Student: What surface does this antibody Fv cover on its target, Enzymatic polyprotein endonuclease reverse?

The target sequence, possibly a single domain, is: MTAPVLKYPDFNEEFKVNTDASDYAIGAVLSQKPVGNNRPIAYASRVLSRAEQNYKTTEKELLAIVWAVKHFRPYVYGTKFKIISDHKPLIWLFNVNDPGSRLIRWRLKLEEYDYEIIHKAG

The starting design is: VH: EVQLVESGGNLVQPGGSLRLSCEVSGFTDDDDIFSWVRQAPGQGLEWLSIIADDSLTKYAESVKDRFTISRPDSKNTLYLQMNSLRAEDTGTYFCARVEVESDHGIDVWGQGTTVTVSS VL: DIQMTQSPSSLSASVGDRVTITCQASQDVGSNLNWYQQKPGKAPKLLIYGASNLHTGVSSKFSGSGSGTHFTLTISSLQPEDIATYYCQQIKHVPLSFGGGTKVEIK

Predicted starting complex, target first:
């Protein structure tokens, strides 16, 4: 298997952040270009704490987004970018006005960014 | 193709409880979003509840604190627990799949199950 | 809660007529408005999503327009199979309220 070749960022093109969560870890890829014609810029991952491992699936997926956007801040802050998720409850959480959700507090950490969340089937 | 089949509709006295089931079959996703919608006889549609997952459930005010939507360990069955039933809860109850890529439109409906609340 | 008001509550039209149904929201819902068709004795069926997008498999005789608080559903040429009650639903704000419905009949 050939290791992927990382590319230098083109700040004239829109960034994309793909995130993933498992029972034990979260990960993200910063890229440009459409999905399927991928131009990877950076990868990041970390192991979940014991407390985080007990989070529900939607909580882990939201944590992955919040963490990844903060981690990739030097690339995405101050410009419009896309967040790509295959987890449908996040699409609901970000697109329907529902101020009573506990998870909205995590979403507020993204308020300073100009993002669009998009569903892509996995 | 996804199919939804409701069951558990029955005649029940005011103040009683009833649990509706919705069997989900076909090509489904663990994170599919589901809703319950009801229709009183001769009346319009009323949105009742949505479950995006077990941490994201919402209810219409008319049923809040009396009804509970759930999708437990089985991804094939959706439930609506109805407590403290009233005459105005009489109607046909539809299980529904919400499609996020169709602007959260309900793209799959069951055929409904009838609940009658009467003395 | 957002109130969804449909007009008219019922209408009768001749075969071939252009039919327009309106839906008004009590608050701005952007383009987050869906239309459903319910034939007698049947479950509803999604026609239009996002105010103007035709759902897969739905005849192009149906079209939707509007944004904000005022929306229309148009049937370009009414046929007997279009006898149904039509509902709008806003999906911007919980609770995801439906309109009261418009019953369409043939004269």
């Amino acid at each position: 298997m050939t290791a992927p070749v990382l590319k230098y960022p083109d700040f004239n093109e829109e960034f994309k952040v793909n995130t993933d969560a498992s029972d034990y870890a979260i990960g993200a890829v910063l890229s440009q270009k459409p999905v399927g014609n991928n131009r990877p810029i950076a990868y990041a991952s970390r192991v979940l704490s014991r407390a985080e491992q007990n989070y529900k699936t939607t909580e882990k997926e939201l944590l992955a987004i919040v963490w990844a956007v903060k981690h990739f801040r030097p690339y995405v802050y101050g410009t419009k970018f896309k967040i790509i998720s295959d987890h449908k409850p996040l699409i609901w959480l970000f697109n329907v006005n529902d101020p009573g959700s506990r998870l909205i507090r995590w979403r507020l950490k993204l308020e300073e960014y100009d993002y669009e969340i998009i569903h892509k089937a996995g | 193709e996804v199919q939804l089949v409701e069951s558990g509709g029955n005649l029940v006295q005011p103040g009683g409880s009833l649990r509706l089931s919705c069997e989900v079959s076909g090509f489904t996703d663990d994170d599919d979003i589901f809703s319950w919608v009801r229709q009183a006889p001769g009346q319009g549609l009323e949105w009742l509840s949505i479950i995006a997952d077990d941490s994201l459930t919402k209810y219409a005010e008319s049923v809040k604190d009396r009804f509970t939507i759930s999708r437990p360990d089985s991804k094939n069955t959706l439930y609506l627990q109805m407590n403290s039933l009233r005459a105005e809860d009489t109607g046909t109850y539809f299980c529904a799949r919400v499609e996020v890529e169709s602007d959260h439109g309900i793209d799959v409906w069951g055929q409904g199950t009838t609940v009658t609340v009467s003395s | 809660d957002i109130q969804m008001t449909q007009s008219p509550s019922s209408l009768s039209a001749s075969v071939g007529d252009r039919v327009t149904i309106t839906c008004q929201a009590s608050q701005d819902v952007g383009s987050n408005l869906n239309w459903y068709q319910q034939k007698p004795g049947k479950a509803p069926k999604l026609l239009i999503y996002g105010a103007s997008n035709l759902h897969t498999g739905v005849s192009s005789k149906f079209s939707g327009s509007g944004s904000g608080t005022h929306f229309t559903l148009t049937i370009s040429s009414l046929q007997p199979e279009d006898i149904a009650t039509y509902y709008c639903q806003q999906i911007k704000h919980v609770p995801l309220s439906f309109g009261g419905g418009t019953k369409v009949e043939i004269k």

Tutor: It covers a helix carrying Lys88, Pro89 and Trp92, plus the flanking loops, and reaches Thr58 and His119. Numbering is sequential along each chain, and residues without a chain label are the target's. All structures and binding changes here are computed predictions, not observations.

Student: What does the first round do with aspartate in place of heavy-chain Ser55 and leucine in place of light-chain Lys92?

Tutor: It ranks far lower than the start. Heavy-chain Ser55 grazes Leu103, and light-chain Lys92 hydrogen-bonds to Asn97, backbone to backbone. The variant cannot be placed reliably, so contacts offer no explanation.

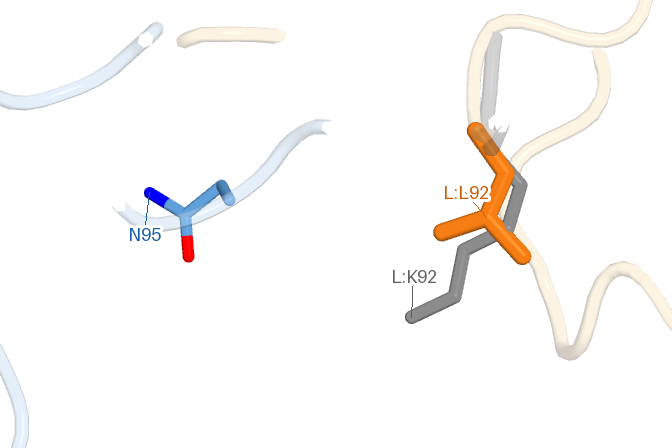
Leucine (orange) in place of light-chain Lys92 (gray), overlaid on the earlier pose beside target Asn95 (blue). In every panel, a dashed line is a polar contact in that particular model; only those that persist from model to model count as bonds in the text.

Student: And histidine in place of heavy-chain Asp29, with serine in place of heavy-chain Asp31?

Tutor: Predicted affinity is far lower. In CDR-H1, heavy-chain Asp29 only brushes Lys88, whereas heavy-chain Asp31 lies against His87, Lys88 and Pro89. Serine may be too short there, though the variant's pose is uncertain.

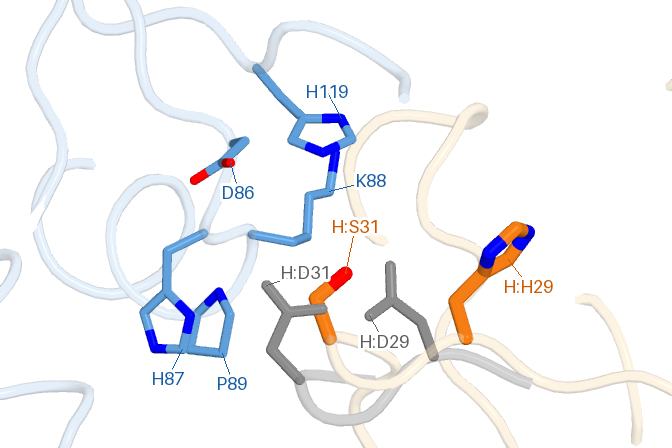
Serine in place of heavy-chain Asp31 and histidine in place of heavy-chain Asp29, near target His87, Lys88 and Pro89.

Student: What about glutamate in place of heavy-chain Asp54 and tyrosine in place of heavy-chain Lys58?

Tutor: This CDR-H2 pair ranks higher and becomes the running best. The longer glutamate forms a salt bridge with Lys56, which aspartate hardly reaches. Tyrosine gives up lysine's salt bridge to Asp98 but rests against both Asp98 and Trp92. Either mutation could be responsible.

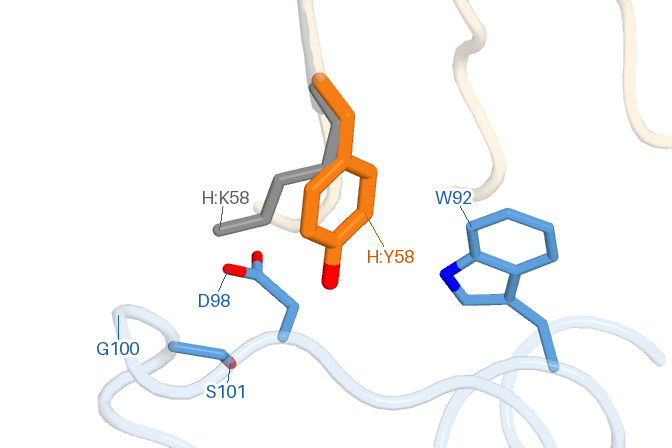
Tyrosine in place of heavy-chain Lys58, near target Trp92 and Asp98.

Student: Next, asparagine in place of heavy-chain Asp31 and isoleucine in place of light-chain Val94?

Tutor: The design is predicted to bind more tightly, so both carry forward. Asparagine hydrogen-bonds to the backbone of Asp86 instead of Lys88, plausibly because its amide can donate to a carbonyl. Isoleucine, in CDR-L3, loses a backbone bond to Asn97 but extends the hydrophobic contact from Trp92 to Val96.

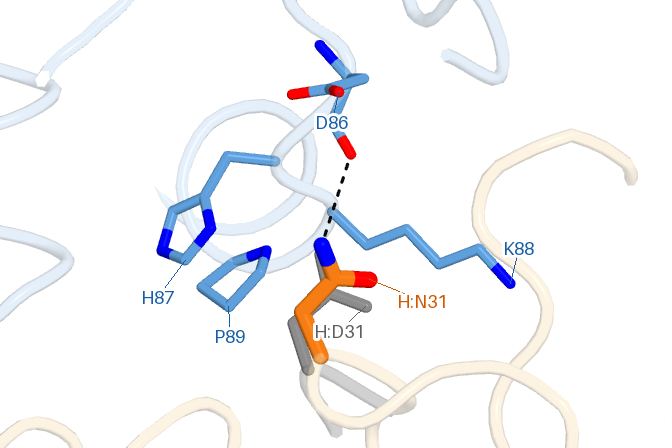
Asparagine in place of heavy-chain Asp31, beside target Asp86 through Pro89.

Student: How about lysine in place of heavy-chain Glu99 and phenylalanine in place of light-chain Ile94?

Tutor: They come out far behind in the prediction. Glutamate sits at the edge of Lys88, while lysine finds no lasting contact, perhaps through charge repulsion. Phenylalanine still touches Trp92 and Val96, but its bulk might contribute to the heavy chain's lost packing on His87 and Leu93.

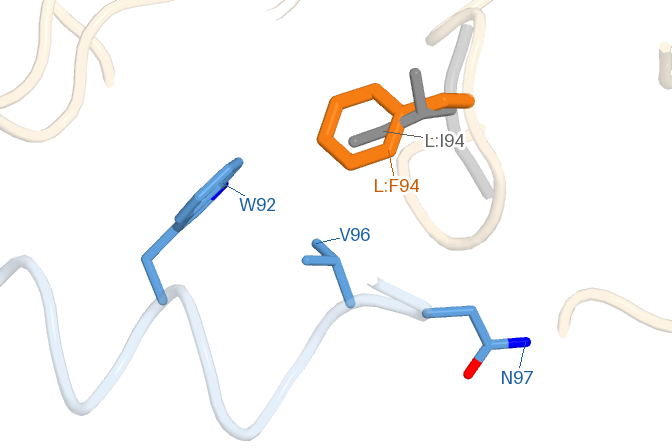
Phenylalanine in place of light-chain Ile94, near target Trp92 and Val96.

Student: Serine in place of heavy-chain Asn31, with asparagine in place of heavy-chain Leu56?

Tutor: That underperforms the running best in silico. Serine keeps only Pro89 and loses the Asp86 bond. Asparagine still meets Leu93, though a polar amide probably suits that greasy neighbor less.

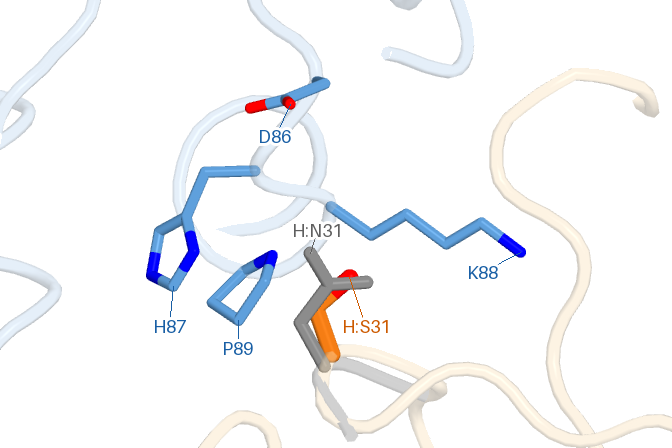
Serine in place of heavy-chain Asn31, beside target Asp86 through Pro89.

Student: What happens with asparagine in place of heavy-chain Asp53 and tyrosine in place of light-chain Lys92?

Tutor: Predicted affinity is much lower. In the running best, the aspartate hydrogen-bonds to Thr58, and the lysine to the backbones of Asn95 and Asn97. No dependable pose emerges for the variant, leaving the cause open.

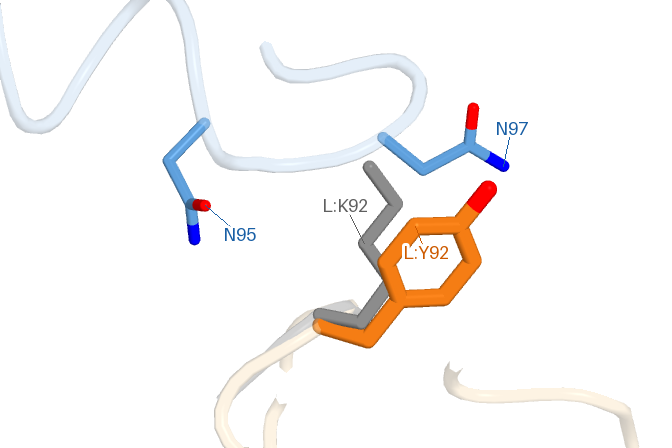
Tyrosine in place of light-chain Lys92, overlaid on the earlier pose near target Asn95 and Asn97.

Student: And methionine in place of heavy-chain Asp53, with tyrosine in place of light-chain Asn32?

Tutor: This round ranks far lower. Methionine touches Thr58 without hydrogen-bonding to it. Tyrosine, in CDR-L1, keeps a bond to Asn95, but the pose shifts and light-chain Ile91 loses its backbone bond to that residue. The larger side chains may disturb these polar contacts.

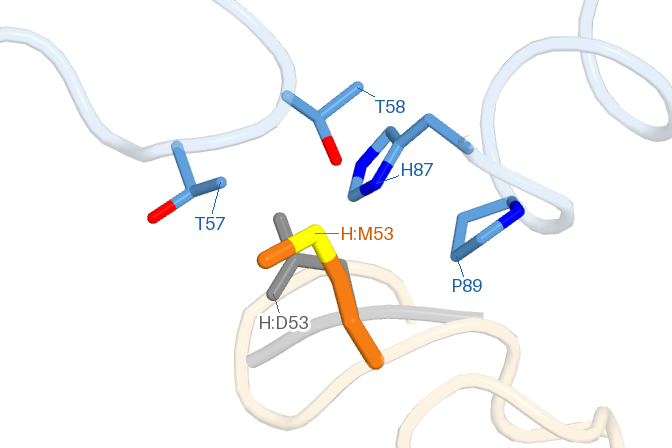
Methionine in place of heavy-chain Asp53, near target Thr58 and Pro89.

Student: Glutamine in place of heavy-chain Asn31 and arginine in place of light-chain Asn32?

Tutor: The variant is predicted to bind more weakly. Glutamine bonds to the backbone of Lys88 rather than Asp86, suggesting that the amide's reach matters. Arginine bonds to the Asn95 backbone, while light-chain Ile91 again loses its bond.

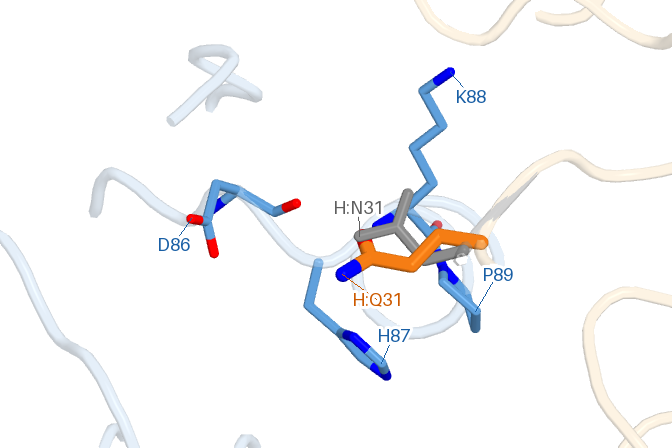
Glutamine in place of heavy-chain Asn31, beside target Asp86 through Pro89.

Student: What of glutamine in place of heavy-chain Val100 and leucine in place of light-chain Ile91?

Tutor: They underperform by a wide margin in silico. Valine, in CDR-H3, nestles among the target's Lys88, Ile91 and His119, whereas polar glutamine retains only His119. Leucine loses the backbone bond to Asn95, and heavy-chain bonds to Asp86 and His119 also disappear.

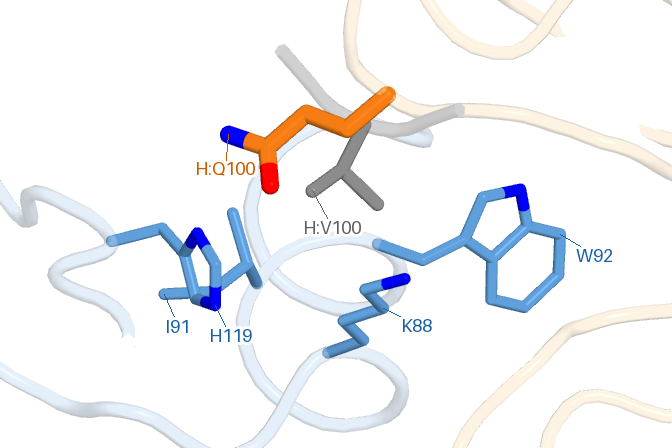
Glutamine in place of heavy-chain Val100, near target Lys88, Ile91 and His119.

Student: Then threonine in place of heavy-chain Ile50 and leucine in place of heavy-chain Val100?

Tutor: Predicted affinity is lower. Threonine still touches Trp92, with less nonpolar surface to offer. Leucine loses Lys88, and heavy-chain Glu101 loses its His119 bond, both as in the previous round, so valine's compact shape may matter.

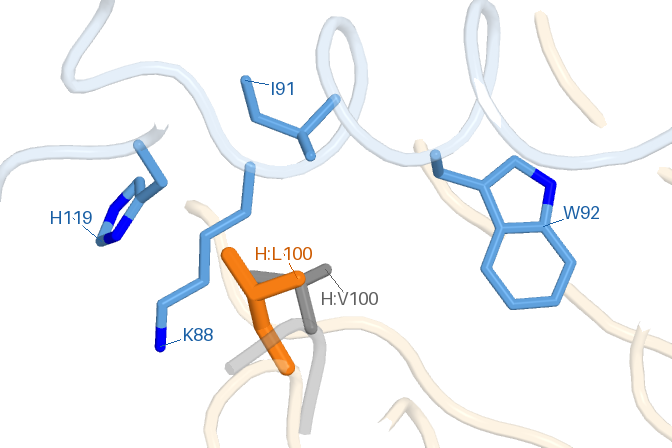
Leucine in place of heavy-chain Val100, near target Lys88, Ile91 and His119.

Student: Threonine in place of heavy-chain Asn31, with leucine in place of light-chain Ile91?

Tutor: That comes out behind in the prediction. Threonine only skims His87 through Pro89, and leucine only grazes Val96. The lost bonds to Asp86 and Asn95 could each contribute.

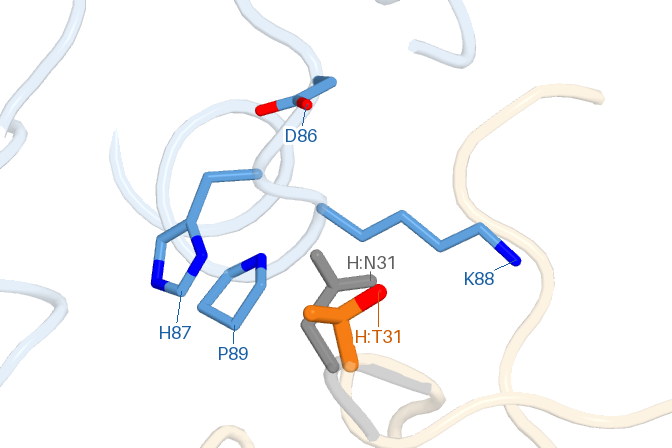
Threonine in place of heavy-chain Asn31, beside target Asp86 through Pro89.

Student: How do histidine in place of heavy-chain Tyr58 and methionine in place of light-chain Leu96 fare?

Tutor: They rank far lower. Their own contacts don't explain it: histidine preserves tyrosine's contacts with Trp92 and Pro99, and methionine engages Trp92 more fully. Other heavy-chain residues do lose packing on Lys88, Pro89 and Trp92, which may matter more.

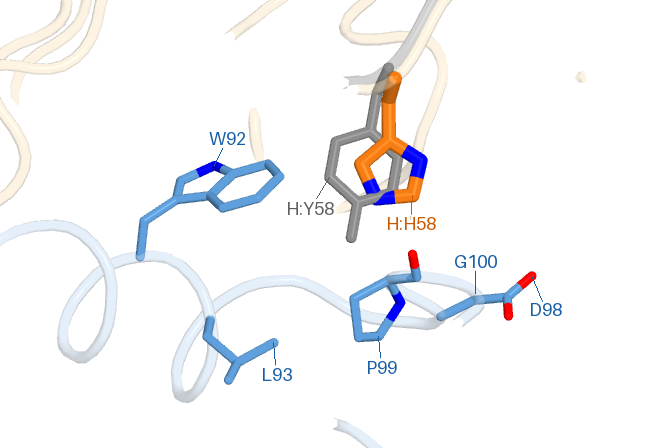
Histidine in place of heavy-chain Tyr58, near target Trp92 and Pro99.

Student: And threonine in place of heavy-chain Asn31, with glutamine in place of heavy-chain His104?

Tutor: This is predicted to bind more weakly. Threonine again lacks the Asp86 bond, and glutamine keeps Trp92 and Asn95 but misses the target's Ile91, which histidine reaches.

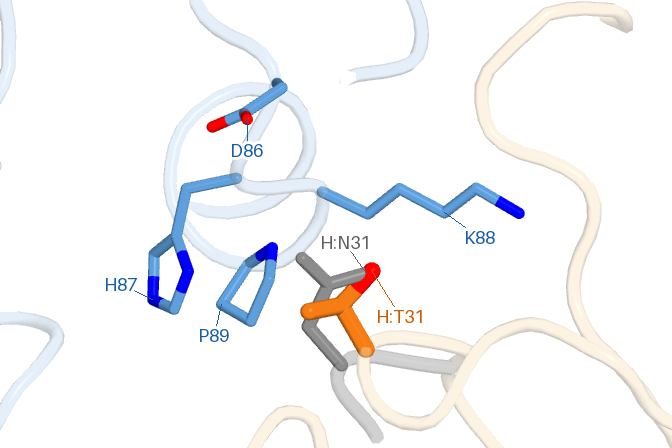
Threonine in place of heavy-chain Asn31, near target Asp86, His87, Lys88 and Pro89.

Student: What about glycine in place of heavy-chain Asp103 and arginine in place of light-chain Lys92?

Tutor: The pair outperforms the running best in silico and is kept. Contacts don't show why: neither aspartate nor glycine steadily touches the target, and arginine repeats lysine's interactions with Asn95 and Asn97.

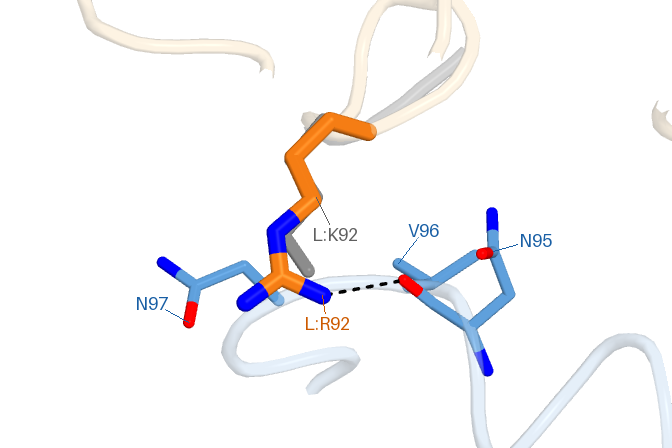
Arginine in place of light-chain Lys92, near target Asn95, Val96 and Asn97.

Student: Which design is best overall?

Tutor: That one, which ranks far higher than the start. It carries heavy-chain Asn31, Glu54, Tyr58 and Gly103, plus light-chain Arg92 and Ile94.

Its sequence is: VH: EVQLVESGGNLVQPGGSLRLSCEVSGFTDDNDIFSWVRQAPGQGLEWLSIIADESLTYYAESVKDRFTISRPDSKNTLYLQMNSLRAEDTGTYFCARVEVESGHGIDVWGQGTTVTVSS VL: DIQMTQSPSSLSASVGDRVTITCQASQDVGSNLNWYQQKPGKAPKLLIYGASNLHTGVSSKFSGSGSGTHFTLTISSLQPEDIATYYCQQIRHIPLSFGGGTKVEIK

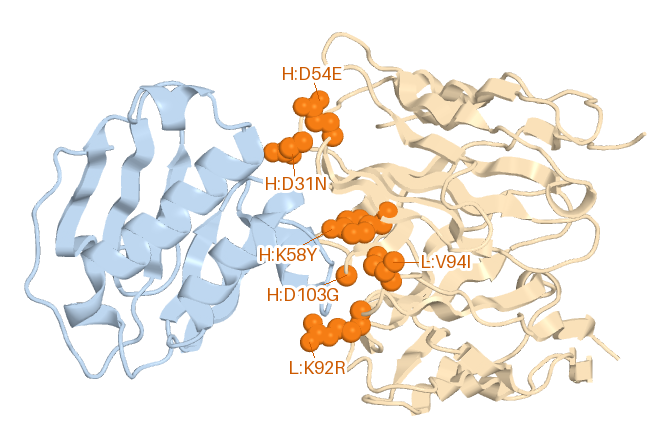
The final complex, with the target pale blue, the binder pale orange and side chains differing from the start as orange spheres.

Student: So what does this target want from a binder?

Tutor: The mutations come in pairs, so individual preferences are inferences. The predictions favor surrounding Trp92 with nonpolar and aromatic side chains, notably heavy-chain Ile50, Tyr58 and His104 and light-chain Ile94, with compact heavy-chain Val100 against the target's Ile91.

Around that core, they favor well-matched polar groups: heavy-chain Asn31 for the Asp86 backbone, heavy-chain Asp53 for Thr58, heavy-chain Glu101 for His119, and light-chain Asn32 and Arg92 along Asn95 to Asn97. Acids face the lysines, with heavy-chain Asp32 and Glu99 at Lys88 and heavy-chain Glu54 at Lys56.

They argue against shortening or lengthening heavy-chain Asn31, enlarging heavy-chain Val100 or light-chain Asn32, removing the negative charge of heavy-chain Asp53 or Glu99, and putting leucine or tyrosine where light-chain Arg92 sits.